# Nanobody substitutions against an ABC transporter substrate-binding protein

The target is an ABC transporter substrate-binding protein from an Actinomycetota bacterium.

Target sequence: MKAKIAAIVRTSRSRADGLSVYHELSPDFYSASTKSFVGKVYAALGLENIADAADSAGTGFPQLSAEYIVAAGPDLIVLADTVCCGQKPSTVASRPGWDRISAVRTGSIVRIHDSIASRWGPRLVSFFRAMSAALARL

Starting nanobody, numbered sequentially: EVQLVESGGGQVETGGSLRLSCQASGSISGFSMVAWFRQRPGKEREFVATIYTRRGRITYGSSVKGRFTISRDNAKSTVYLQMNSLKPEDTAVYYCYASRYGDTSWGQGTQVTVSS

All structures and effects on binding here are computed predictions, not measurements.

## Variant 1

Q: Does M33A/R57F in the binder compromise recognition of the target?

A: Yes, predicted recognition is badly compromised. In the starting binder, Met33 rests against target Glu48, while Arg57 forms a salt bridge with target Asp75 and hydrogen bonds with target Ser20 and the Gly73 backbone. Alanine offers less packing, and phenylalanine has no charge. The variant cannot be placed reliably, and the start remains the running best.

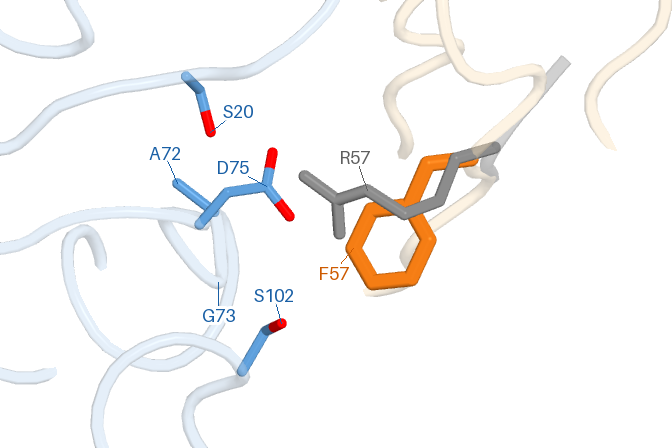
R57F overlaid on the earlier pose near target Ser20 and Asp75, with the old side chain gray, the new one orange and target residues blue. In every panel, a dashed line is a polar contact in that particular model; the text goes by what most predictions agree on, which may be fewer bonds.

## Variant 2

Q: Say we engineer R54F/R57I into the binder. Gain, loss, or no real change in binding?

A: A large predicted loss, with no dependable pose. These CDR2 arginines pair with target Asp17 and Asp75, respectively, and hydrophobic replacements can keep neither salt bridge.

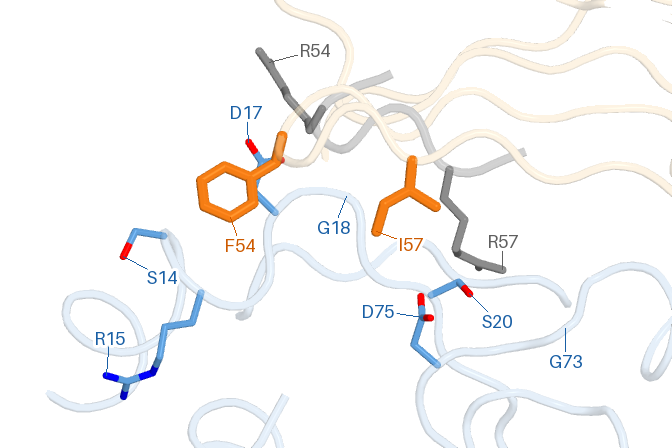
R54F/R57I near target Asp17 and Asp75.

## Variant 3

Q: Is the Y52F/G102D variant a poorer binder than the running best?

A: Yes, it is predicted to be far poorer. Binder Tyr52 lies against target Ser20 and Glu48, and binder Gly102 grazes target Thr34 and Asp52. Losing the hydroxyl or adding an acid near another acid might hurt, but the new pose is too uncertain to tell.

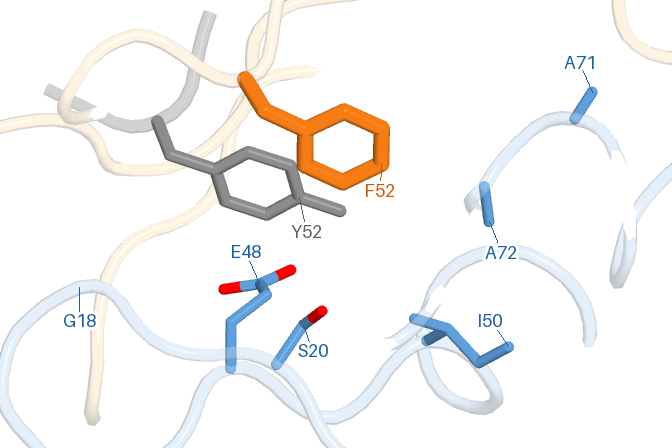
Y52F near target Ser20, Glu48 and Ala72.

## Variant 4

Q: Does R54W/Y97W render the binder less effective?

A: Yes, far less effective in the prediction, with no settled placement. Binder Arg54 pairs with target Asp17, and binder Tyr97 touches target Ala53 and hydrogen-bonds to its backbone. Tryptophans remove the charge and the hydroxyl, and may be too bulky.

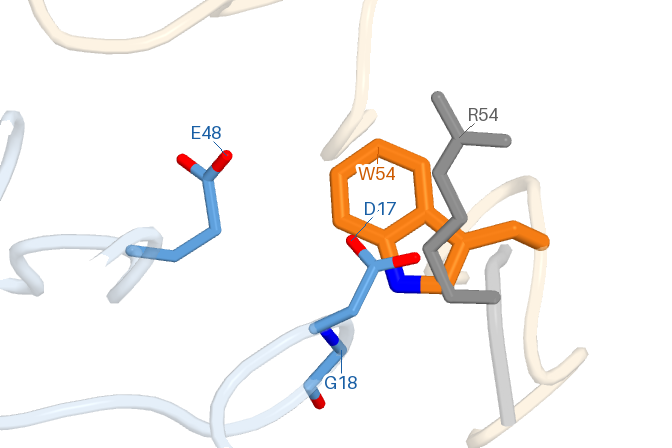
R54W near target Asp17 and Gly18.

## Variant 5

Q: Does S32I/S99G compromise recognition?

A: Yes, modelled recognition falls sharply, and no clear pose emerges. Both binder serines hydrogen-bond to target Glu48. Hydroxyls suit that carboxylate, and neither replacement has one.

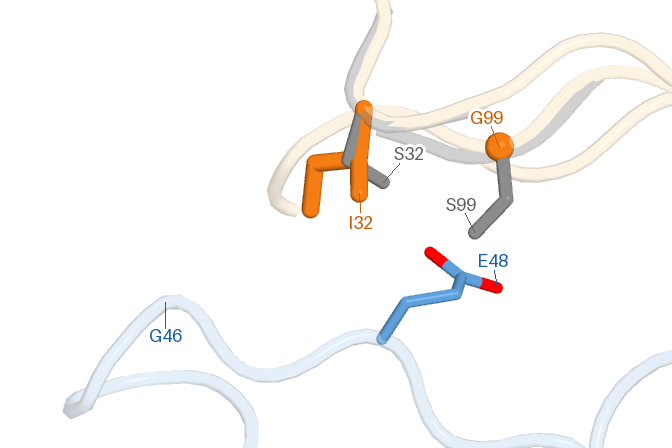
S32I/S99G overlaid on the earlier pose near target Gly46 and Glu48.

## Variant 6

Q: Say we introduce R57D. Gain, loss, or no real change?

A: A large predicted loss, leaving the pose unresolved. An acid replaces the positive partner of target Asp75, probably turning attraction into repulsion.

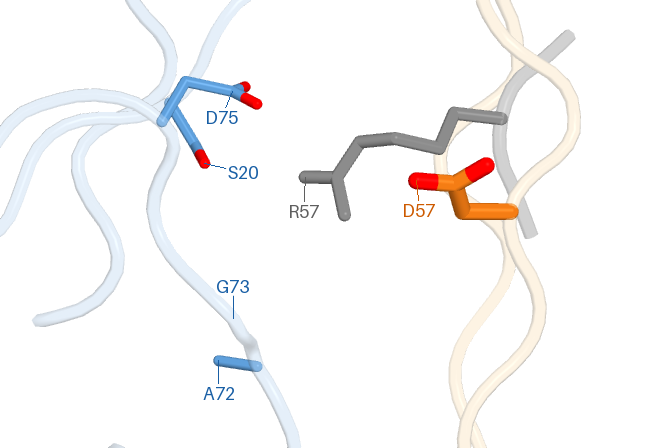
R57D near target Ser20, Gly73 and Asp75.

## Variant 7

Q: Is S99R/Y101I a poorer binder than the running best?

A: Yes, a much poorer one is predicted, without a reliable pose. In CDR3, Ser99 bonds to target Glu48 and Tyr101 leans on target Arg13 and Gly46. Arginine complements glutamate in charge but may not fit here, and the branched isoleucine could also be responsible.

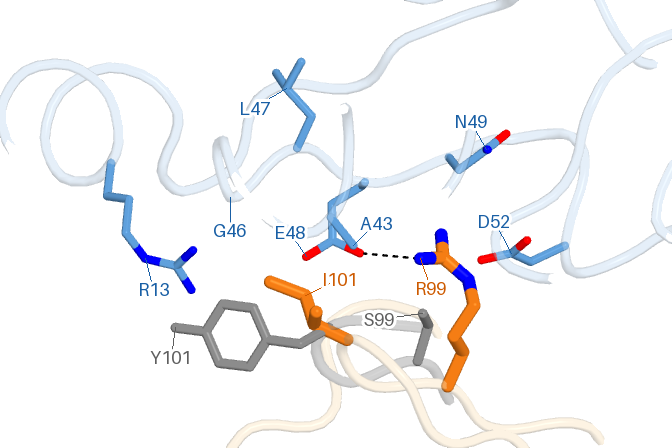
S99R/Y101I near target Arg13, Gly46 and Glu48.

## Variant 8

Q: Does S99E render the binder less effective?

A: Yes, computed binding is far weaker, and the placement is uncertain. A small hydrogen-bond donor to target Glu48 becomes a longer acid that probably repels it.

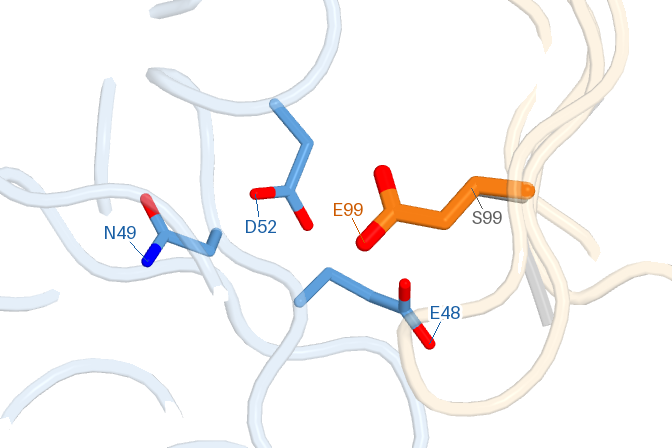
S99E near target Glu48 and Asp52.

## Variant 9

Q: Does Y52V/R57Q compromise recognition?

A: Yes, predicted recognition suffers. Tyrosine's packing and arginine's bonds give way to glancing contacts around target Ala71, and the binder shifts. Binder Arg55 takes over the links to target Gly73 and Asp75, suggesting that this patch attracts a positive group, while binder Arg54 loses its salt bridge to target Asp17.

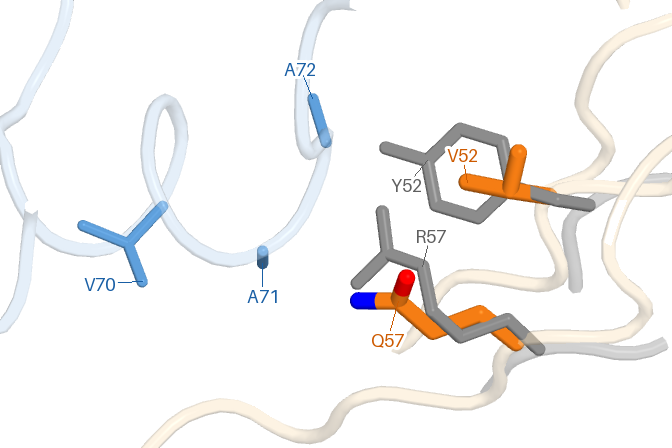
Y52V/R57Q near target Val70, Ala71 and Ala72, with the old binder overlaid on the new pose.

## Variant 10

Q: Say we engineer in S32A/Y52E. Gain, loss, or no real change?

A: A large modelled loss, with no trustworthy pose. Alanine gives up serine's hydrogen bond to target Glu48. The binder ring lying against that same residue becomes an acid, plausibly adding repulsion.

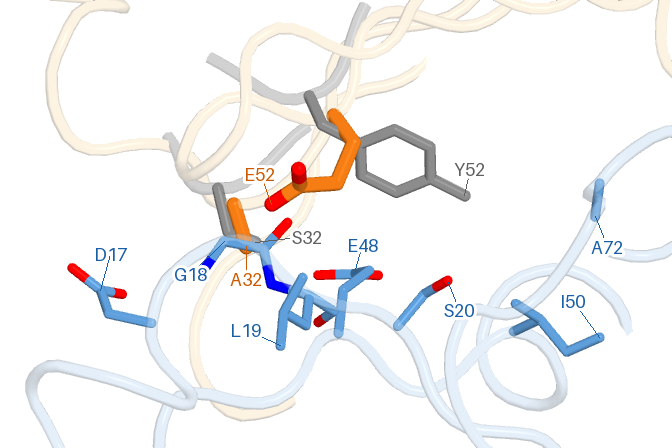
S32A/Y52E overlaid on the earlier pose near target Ser20 and Glu48.

## Variant 11

Q: Is R57Y a poorer binder than the running best?

A: Yes, far poorer by prediction, and its placement is unclear. Tyrosine can form hydrogen bonds but cannot replace the salt bridge to target Asp75, which again points to charge.

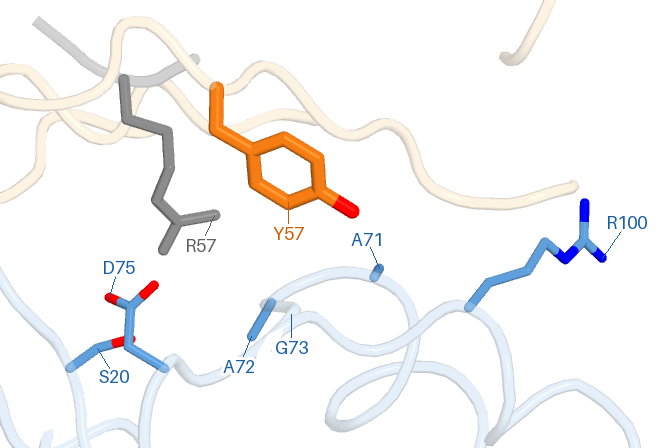
R57Y near target Ser20, Gly73 and Asp75.

## Variant 12

Q: Does G30R render the binder less effective?

A: No, it is predicted to be more effective and becomes the running best. Neither glycine nor arginine at this CDR1 position touches the target consistently, so the contacts do not explain the gain.

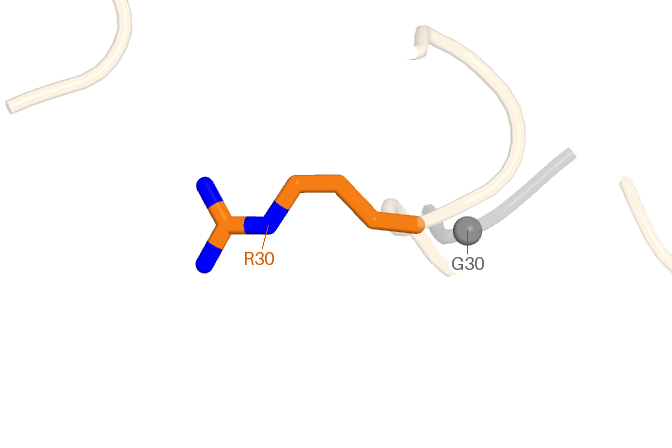
G30R, with no target residue close enough to draw.

## Variant 13

Q: Does S32G/R57K compromise recognition?

A: No, predicted recognition improves, and both substitutions join G30R. Binder Lys57 keeps the links to target Asp75 and the Gly73 backbone, and hydrogen-bonds to target Ser102 in place of Ser20. Binder Gly32 only brushes target Glu48, so serine's hydrogen bond appears dispensable here. Either substitution could supply the gain.

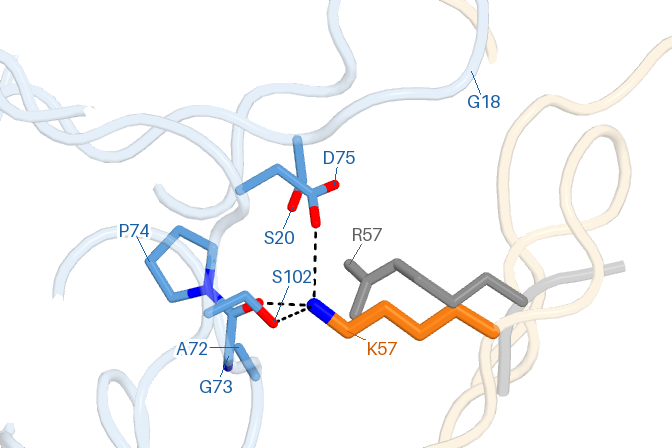
R57K near target Gly73, Asp75 and Ser102.

## Variant 14

Q: Say we introduce K57W/G102N. Gain, loss, or no real change?

A: A large predicted loss with no convincing pose, so neither is kept. Tryptophan cannot maintain lysine's salt bridge to target Asp75. Asparagine may also disturb CDR3 where glycine skims target Thr34 and Asp52.

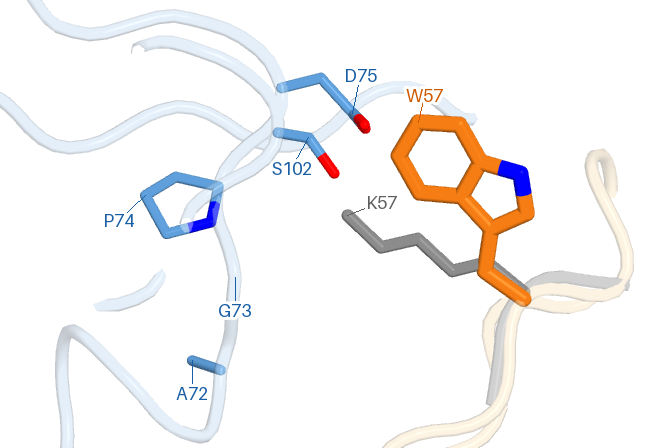
K57W overlaid on the earlier pose near target Asp75 and Ser102.

## Variant 15

Q: Is Y101A/T104V a poorer binder than the running best?

A: No, it is a better binder in the model, and both substitutions are kept. Binder Ala101 loses tyrosine's hydrogen bond to target Asp17, but still fits against target Ala43 and Gly46 and bonds through its backbone to target Glu48. The ring therefore seems unnecessary. Binder Val104, like threonine, hardly reaches target Asp52.

Elsewhere, binder Tyr52 settles against target Ala72, and binder Arg54 trades its salt bridge for packing and a backbone hydrogen bond at target Arg15. Binder Arg55 loses its bonds to the target backbone. Neither substitution can be credited alone.

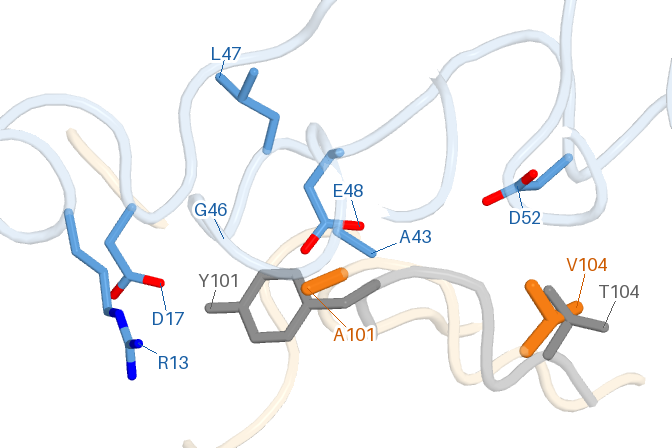
Y101A/T104V near target Ala43, Gly46, Glu48 and Asp52.

## Variant 16

Q: Does G32S/A101Y render the binder less effective?

A: Yes, predicted binding weakens, so the running best stands. The restored serine and tyrosine regain hydrogen bonds to target Glu48 and Asp17. However, binder Tyr52 loses its hold on target Ala72, and binder Arg54 returns to its salt bridge. A small residue at one or both substituted positions may let CDR2 sit better.

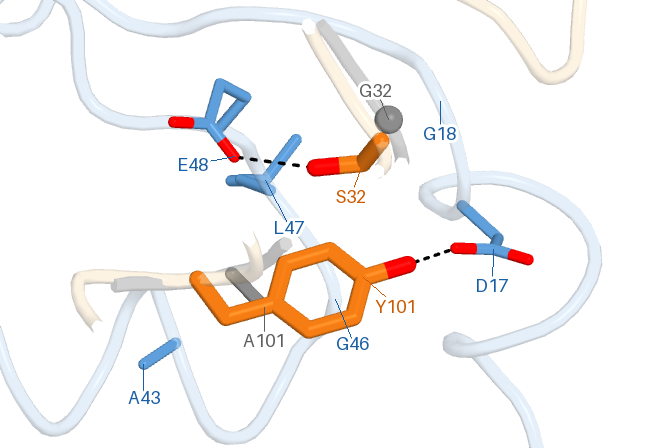
G32S/A101Y near target Asp17 and Glu48.

## Variant 17

Q: Does R100H/V104R compromise recognition?

A: Yes, modelled recognition declines, and neither is kept. Faint contacts become hydrogen bonds, from binder His100 to target Glu48 and from binder Arg104 to the backbone of target Asp52 and Asp55. Yet that arginine approaches the like-charged target Lys35, and binder Tyr52 loses its packing against target Ala72. These costs may outweigh the new bonds.

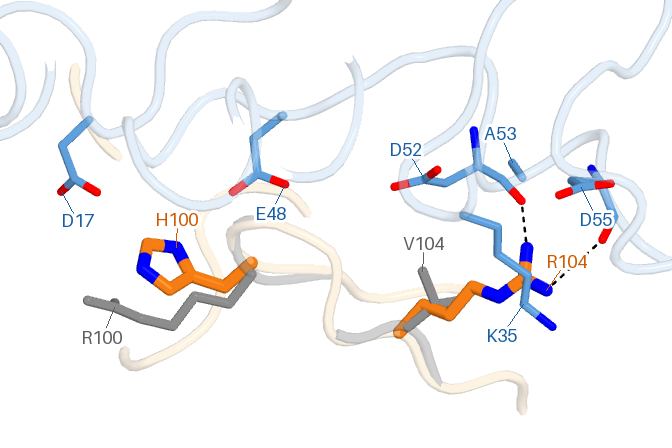
R100H/V104R near target Lys35, Glu48, Asp52 and Asp55.

## Variant 18

Q: Say we engineer in Y52D/T59N. Gain, loss, or no real change?

A: A large predicted loss. Binder Asn59 preserves threonine's bond to the backbone of target Ala71. Aspartate, however, gives up tyrosine's contacts with target Ser20 and Ala72 and merely grazes target Gly18, while binder Met33 and Arg54 also lose contacts. The missing ring is a plausible cause, though it is not tested alone.

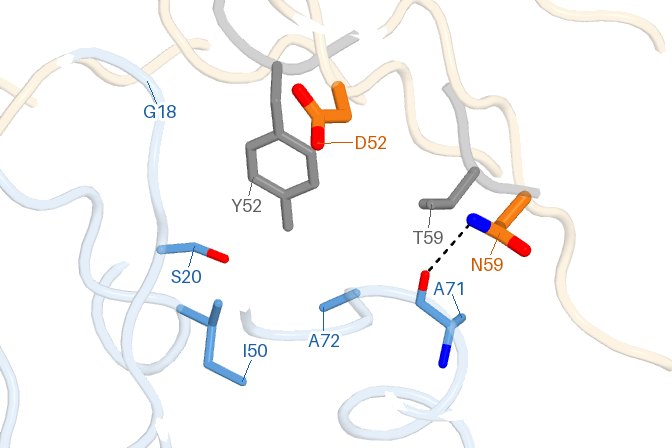
Y52D/T59N near target Gly18, Ser20, Ala71 and Ala72.

## What the predictions favor

The overall best is variant 15, carrying G30R/S32G/R57K/Y101A/T104V. It is predicted to bind far better than the start, with a confidently modelled interface.

Final sequence: EVQLVESGGGQVETGGSLRLSCQASGSISRFGMVAWFRQRPGKEREFVATIYTRRGKITYGSSVKGRFTISRDNAKSTVYLQMNSLKPEDTAVYYCYASRAGDVSWGQGTQVTVSS

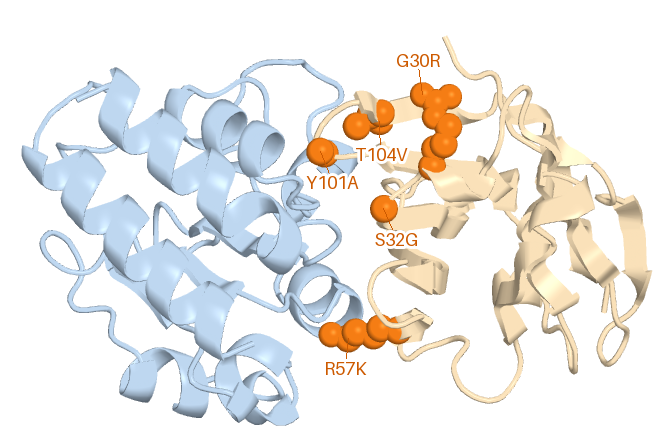
The final complex, with the target pale blue, the binder pale orange and side chains that differ from the start as orange spheres.

The predictions favor a flexible, positive side chain at binder position 57, facing target Asp75: every variant without lysine or arginine there fares worse. They also support tyrosine at binder position 52, against target Ser20 and Ala72, although it is only replaced alongside other substitutions. At binder position 99, the small donor serine suits target Glu48.

Binder Phe37, Phe47, Tyr97 and Trp106 provide aromatic packing across target Ala53, Tyr68 and Ala71. Binder Met33 rests on target Glu48, while binder Arg54 and Thr59 hydrogen-bond to the target backbone. None of these is tested individually. Arginine is favored at binder position 30 for unexplained reasons, and glycine at 32 with alanine at 101 is preferred to the original pair.

The predictions argue against acids at binder positions 52, 57 and 99 and, more tentatively, against aromatics at 54 or a positive charge near target Lys35. They also suggest avoiding extra hydrogen bonds that come at the expense of CDR2 packing.